Designing a minibinder against a putative PAS/PAC sensor protein

How can a helical binder cover greasy side chains while satisfying the charged and polar groups among them? That is the problem posed by this site on a putative PAS/PAC sensor protein from Thermodesulfobacteriota. All structures and binding outcomes here are computed, not measured.

Target sequence: MEAKIEQYIQAMICDQAPDAILFADRAGNIQLWNRGAEMIFGYTKEEAIGKQLDLIIPEKLRQRHNDGYIRVISEGISKYCDDLLSVPALPKDGHALFSDFSIIMIKDNNGVMQGVAAIMRDSSEQKNKEKELKNQIKQLKAQPE

Starting binder, 79 residues: SLMSKKELMEEVDQGVEDFIEVFEDSLSDEFKQRLKNMGDKMKAKMEGVSEKDNKTLYRLLGAFNFMLLMLSIHVTANQ

Backbone model:
């Protein structure tokens, strides 16, 4: 009873978060696509669920990226993934590549990779402020003395 | 059909170049340099692997391509 309520609350928090939250399974098929993902990527849940991750990848890059995904997931080389991903950061078990982007490698009870979750923070206000600051700096540097 | 160690290291460079070409307008100079540095670090790891250990070399390239995939999702979301 209490565990069911907790699972429902967790599902609602995930689904209604403004951050984009998605999960792709071992085959690279999208199985979770929250409201934030709909807003940020522009695909509805119905359009995204069941599709390959390459839905949100530029076409020129898709083959290389799909090959990388399948090889890492199906061969079980999480050791090599952790080693590579630790270059920019950190983690405890989730990886933050940037302050507004987190990756969670989902493993089963035996430690076998089941897929990858990504959490994308809605950073549009911060990005707008950064753009405005960069423009102000550019204008100050362009001023004659 | 199997690529040599040298060719696999060239694939690391090609992956970085393709990524930068596709996203150039969205990437800061700092991001581009950081990405190139990640490629150099991966090639340094490959250099330490025996040329006969194709399995490890392909796994390293796969891990690098996976990292590029995750960065592509990030950059696409911020466009």
């Amino acid at each position: 009873m209490e565990a069911k309520i907790e699972q429902y609350i967790q599902a609602m928090i995930c689904d209604q978060a403004p951050d984009a939250i998605l999960f792709a399974d071992r085959a690279g098929n999208i199985q979770l696509w929250n409201r934030g993902a709909e807003m940020i990527f522009g695909y509805t849940k119905e359009e995204a669920i069941g599709k390959q991750l390459d839905l949100i990848i530029p076409e020129k890059l898709r083959q290389r990226h799909n090959d990388g995904y399948i090889r890492v997931i199906s061969e079980g080389i999480s050791k090599y993934c952790d080693d590579l991903l630790s270059v920019p950061a950190l983690p405890k078990d989730g990886h933050a590549l940037f302050s507004d982007f987190s990756i969670i490698m989902i493993k089963d009870n035996n430690g076998v990779m089941q897929g990858v979750a990504a959490i994308m923070r809605d950073s549009s206000e911060q990005k707008n402020k950064e753009k405005e600051l960069k423009n102000q700096i550019k204008q100050l540097k362009a001023q004659p003395e | 059909s199997l690529m040599s160690k040298k060719e696999l290291m060239e694939e690391v460079d090609q992956g970085v170049e393709d990524f930068i070409e596709v996203f150039e307008d969205s990437l800061s100079d700092e991001f581009k340099q950081r990405l190139k540095n990640m490629g150099d670090k991966m090639k340094a790891k490959m250099e330490g692997v025996s040329e006969k250990d194709n399995k490890t070399l392909y796994r390293l390239l796969g891990a690098f391509n996976f990292m590029l995939l995750m960065l592509s999702i990030h950059v696409t979301a911020n466009q």

Each variant makes substitutions in the parent, the best binder so far, and is compared with it.

1. What does Y58H+S72A do? Prediction: it is expected to bind far worse. In binder helix 3, His58 keeps the tyrosine's contact with target Arg71, while Ala72 trades a hydrogen bond to target His65 for packing against Ile57. Losing the serine hydroxyl may matter despite new backbone hydrogen bonds to His65, but either substitution could be responsible.

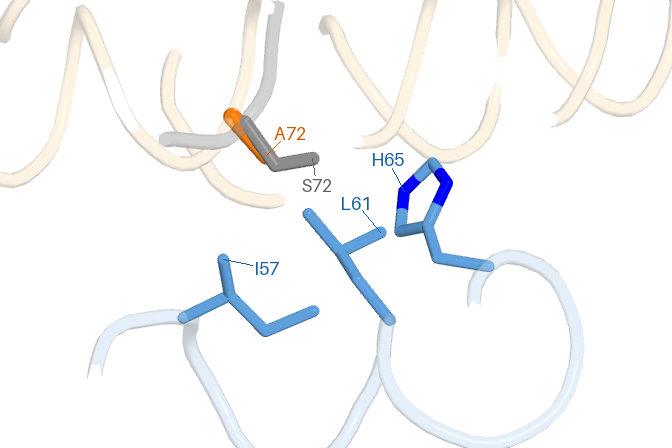
S72A near target Ile57, Leu61 and His65, with the old side chain gray, the new one orange and target residues blue. Each close-up shows one of several predicted models, with close polar atoms joined by dashes; the text follows the consensus of the predictions, so the two can differ.

2. How does K45I fare in helix 2? Prediction: modelled binding is severely impaired. Binder Lys45 grazes target Asp83, whereas isoleucine only brushes Tyr80, and binder Arg59 loses contact with target Ile77. A favorable charge may be given up for little packing.

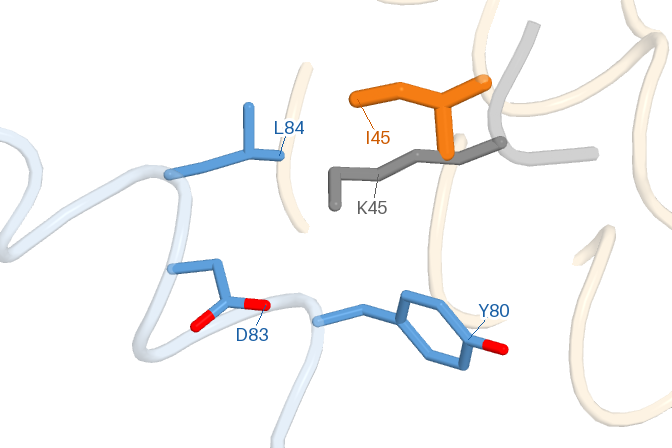
K45I beside target Tyr80, Asp83 and Leu84.

3. What follows from S72P? Prediction: it is expected to be very damaging. Proline cannot make binder Ser72's hydrogen bond to target His65 and may distort helix 3. The variant cannot be placed reliably on the target, so its contacts are unknown.

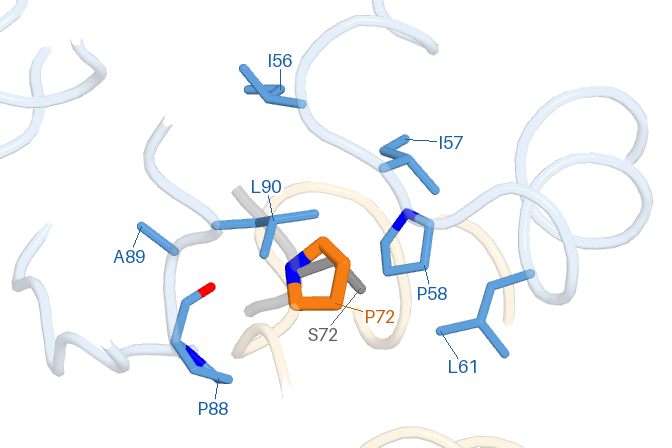
S72P with target Ile57, Pro58 and Leu61.

4. What happens with L69F in helix 3? Prediction: the variant is expected to bind worse. Binder Leu69 rests against target Ile57, His65 and Tyr69. Phenylalanine keeps these and adds Leu53 and Asp54, so the contacts alone do not explain the decline. Its rigid ring may fit awkwardly.

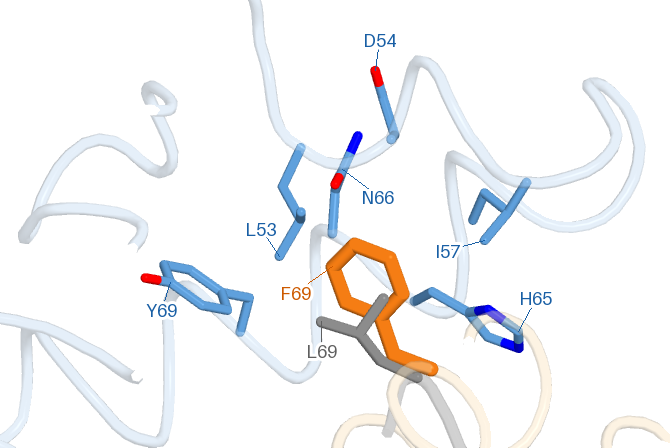
L69F among target Leu53, Asp54, Ile57, His65 and Tyr69.

5. How does F23L+S72A compare? Prediction: computed binding is far worse. In the parent, Phe23 of helix 1 covers target Pro58 and Leu61. Shrinking it while removing binder Ser72's hydroxyl may weaken neighboring contacts, but no dependable bound structure emerges to show this.

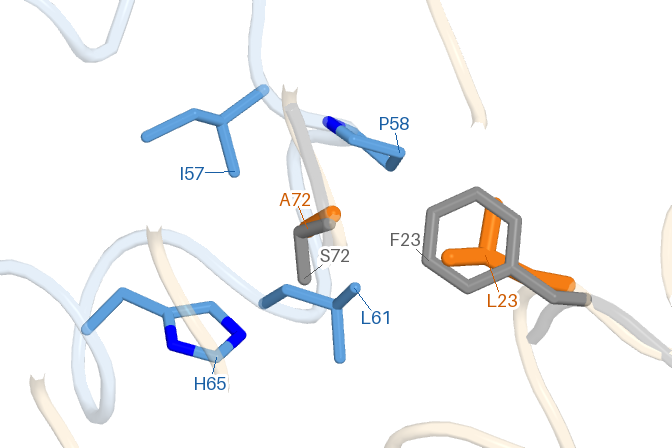
F23L+S72A near target Pro58, Leu61 and His65.

6. What does A63V+F66Y do in helix 3? Prediction: it is expected to impair binding severely. Binder Ala63 lightly touches the target, while Phe66 nestles among target Tyr69, Val72, Cys81, Met105 and Val116. Burying a hydroxyl there could be costly, as could valine's branching within a helix. The variant's placement is uncertain and the effects cannot be separated.

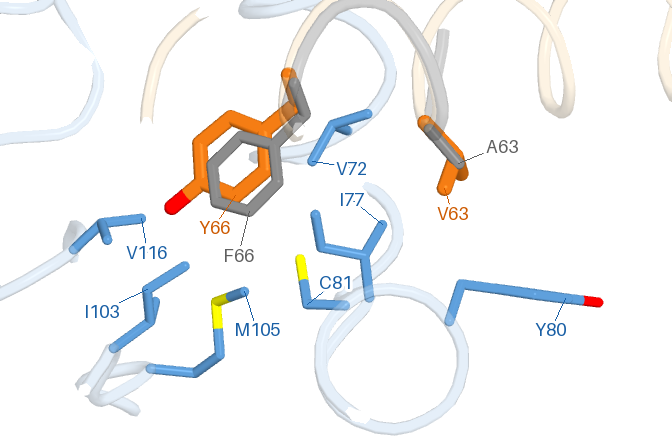
A63V+F66Y with target Val72, Tyr80, Cys81, Met105 and Val116.

7. What is the effect of L69M? Prediction: it is expected to improve binding. Binder Met69 retains leucine's contacts with target Ile57, His65 and Tyr69 and also reaches Leu53, although binder Lys41 leaves target Val87. Since phenylalanine reaches Leu53 too, methionine's advantage probably lies in its flexibility. This variant becomes the parent.

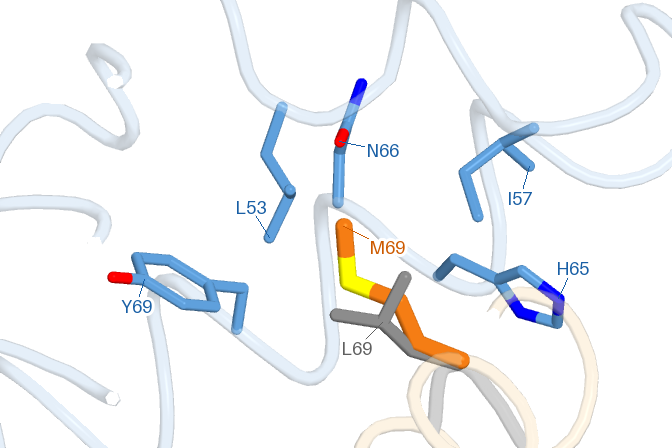
L69M among target Leu53, Ile57, His65 and Tyr69.

8. How does T76V+A77Y fare? Prediction: it is expected to bind much worse. Both parent residues, near the end of helix 3, lie against target Phe41. Tyrosine may be too large to replace alanine, but there is no trustworthy model of this complex, and Val76 may contribute.

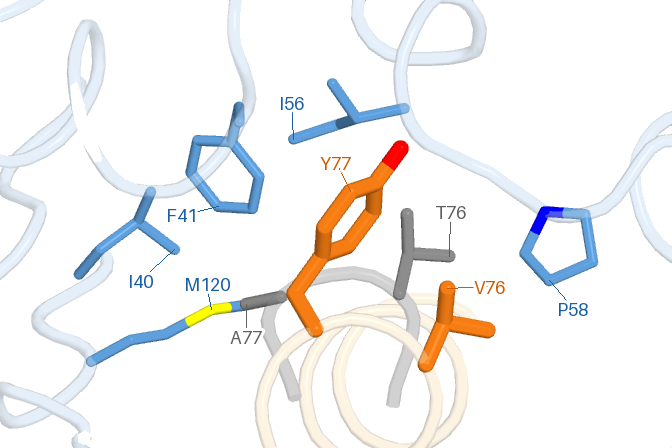
T76V+A77Y near target Ile40, Phe41 and Met120.

9. What comes of S28Y+R59K? Prediction: modelled binding is impaired. Binder loop position 28 makes no lasting target contact with either side chain. In helix 3, Lys59 still touches target Glu75 and Ile77 and adds Tyr80, but lacks arginine's salt bridge to Glu75. That loss is a plausible cause, though it is not isolated.

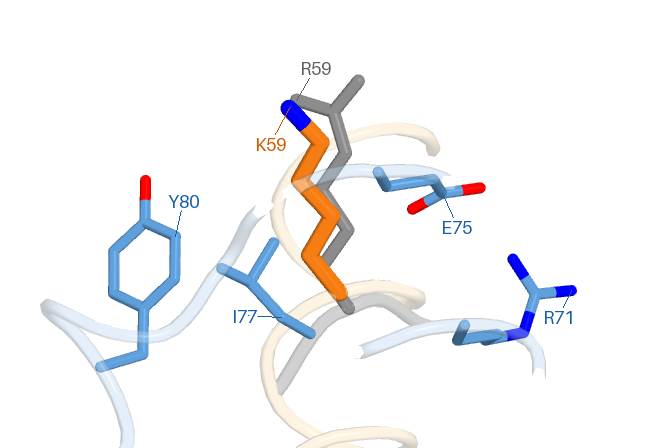
R59K beside target Glu75, Ile77 and Tyr80.

10. What does E11W+A63V do? Prediction: it is expected to be highly damaging. Binder Glu11 in helix 1 forms a salt bridge with target Arg64, which tryptophan cannot replace. Valine also adds bulk where binder Ala63 skims the target. Without a reliable bound structure, either could be the cause.

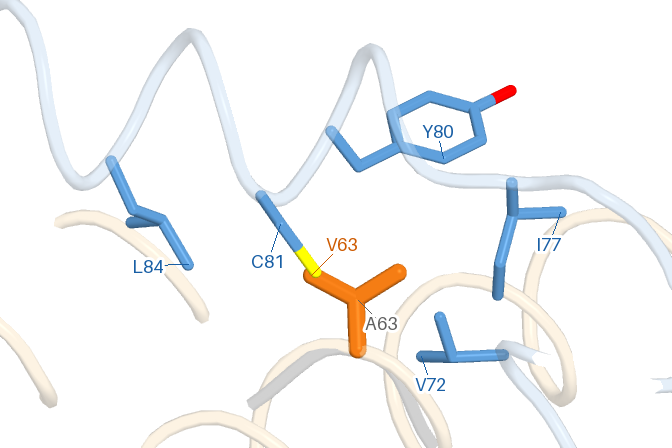
A63V, laid onto the earlier design's pose, near target Val72, Ile77, Tyr80 and Cys81.

11. How does M67R+M69H compare? Prediction: computed binding is much worse. Binder Met67 in helix 3 packs against target Cys81, Leu84 and Leu85, whereas arginine only grazes the leucines. Binder His69 loses methionine's contact with target Leu53. Both put polar groups on greasy surfaces, a likely penalty whose division is unknown.

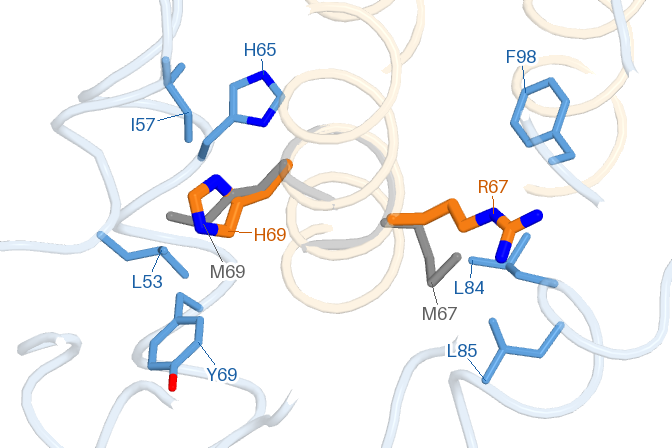
M67R+M69H with target Leu53, His65, Leu84 and Leu85.

12. What happens with I73F in helix 3? Prediction: it is expected to bind worse. Binder Phe73 keeps isoleucine's contacts with target Leu53, Ile56, Ile57 and Met120 but loses Phe41, and binder Met69 slips off target Ile57. The ring seems to disturb their shared packing.

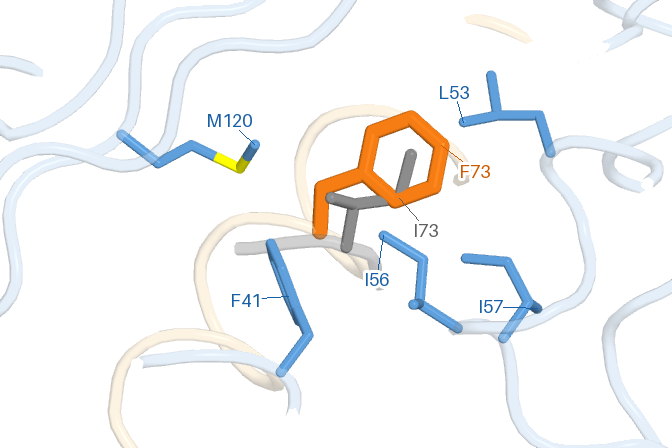
I73F among target Phe41, Leu53, Ile56, Ile57 and Met120.

13. What follows from M69Q? Prediction: modelled binding is greatly impaired. Glutamine keeps target Ile57 and hydrogen-bonds to the Leu61 backbone, but gives up Leu53, His65 and Tyr69. Binder Val22 and Phe23 also lose target Leu61. Flexibility apparently helps here only in a nonpolar side chain.

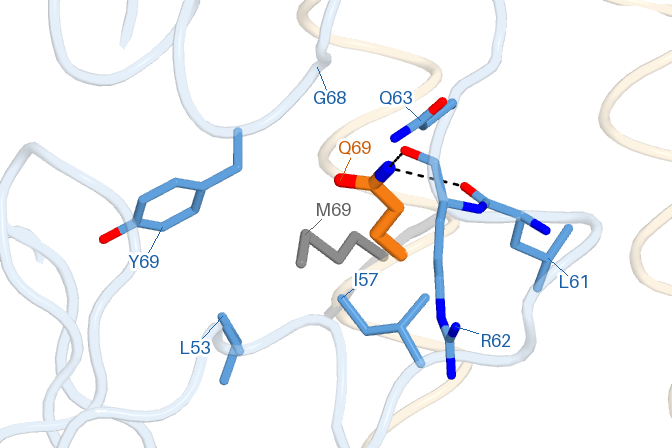
M69Q near target Leu53, Ile57, Leu61 and Tyr69.

14. How does M70F fare in helix 3? Prediction: it is expected to be tolerated, with binding about unchanged. Binder Met70 lies on target strand residues Phe101 and Ile103. Phenylalanine keeps Ile103 and exchanges Phe101 for Leu53, Tyr69, Val116 and Ala118, suggesting room for a ring but no net benefit. The parent keeps Met70.

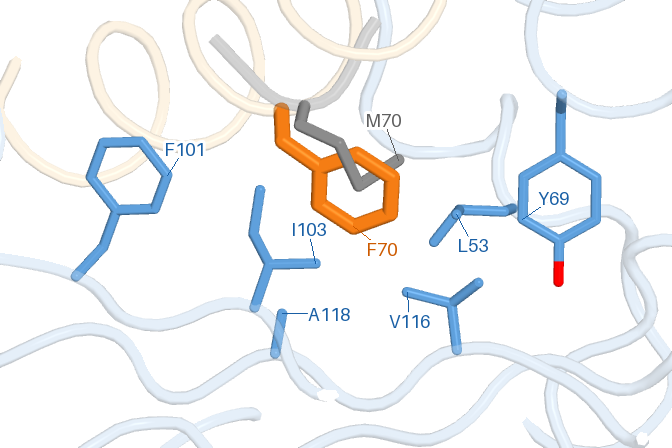
M70F among target Tyr69, Phe101, Ile103 and Val116.

15. What is the effect of M67Y? Prediction: the variant is expected to bind far worse. Tyrosine retains target Leu85 and reaches Pro88 but leaves Cys81 and Leu84, while binder Ser72 loses its hydrogen bond to target His65. The bulky ring may shift how helix 3 sits.

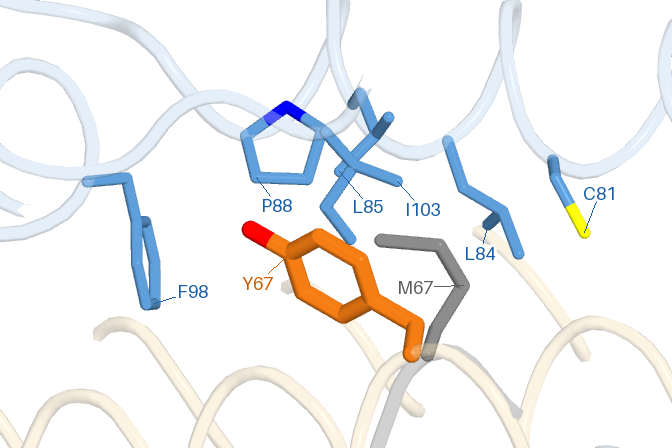
M67Y beside target Cys81, Leu84, Leu85 and Pro88.

16. What does K45I+A63E do? Prediction: it is expected to be advantageous. Binder Ile45 packs against target Tyr80, replacing this parent's salt bridge from Lys45 to target Asp83. Where alanine made only glancing contact, binder Glu63 meets target Ile77, Ser78 and Cys81, hydrogen-bonding to Ser78's backbone and side chain. Binder Arg59 gains a hydrogen bond to the target Glu75 backbone. K45I alone is predicted to damage the earlier parent, so Glu63 may drive the gain, but it is never tested alone. Both substitutions are kept.

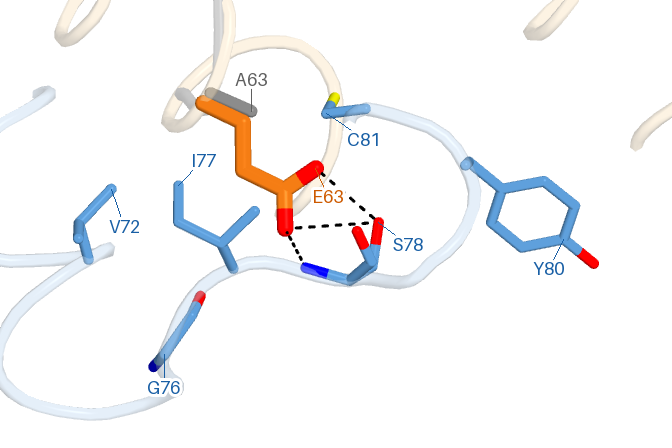
A63E near target Ile77, Ser78 and Cys81.

The best design overall carries K45I+A63E+L69M and is predicted to bind better than the start, with a confidently modelled interface.

Final sequence: SLMSKKELMEEVDQGVEDFIEVFEDSLSDEFKQRLKNMGDKMKAIMEGVSEKDNKTLYRLLGEFNFMLMMLSIHVTANQ

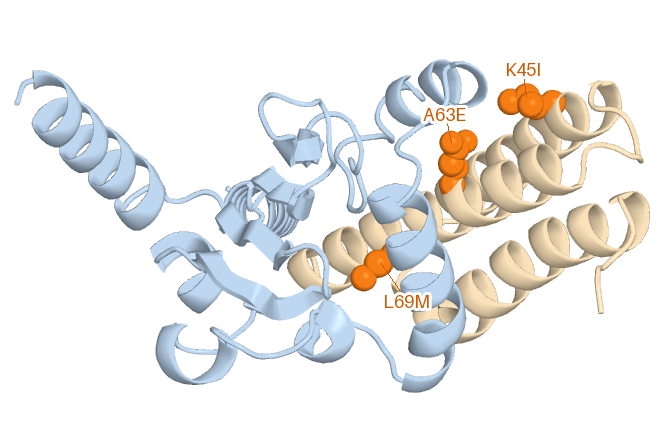
The final complex, with the target pale blue, the binder pale orange and the K45I+A63E+L69M side chains as orange spheres.

What does this target want? The predictions favor a nonpolar face on binder helix 3: phenylalanine at 66, flexible methionines at 67 and 69, methionine or phenylalanine at 70, and isoleucine at 73. Binder Val22 and Phe23 extend the packing over target Pro58 and Leu61. Around this core, they favor matched polar partners: binder Glu11 and Asp18 with target Arg64, binder Arg59 with target Glu75, binder Ser72 with target His65, and binder Glu63, accompanied by Ile45, with target Ser78.

In the binder, the predictions disfavor the aromatic replacements tried at 67, 69 and 73, polar side chains at 69, proline at 72 and K45I alone. Val63, Ala72 and Tyr77 are suspect, though seen only in combinations. Shape and polarity appear to matter more than simply touching more of the target.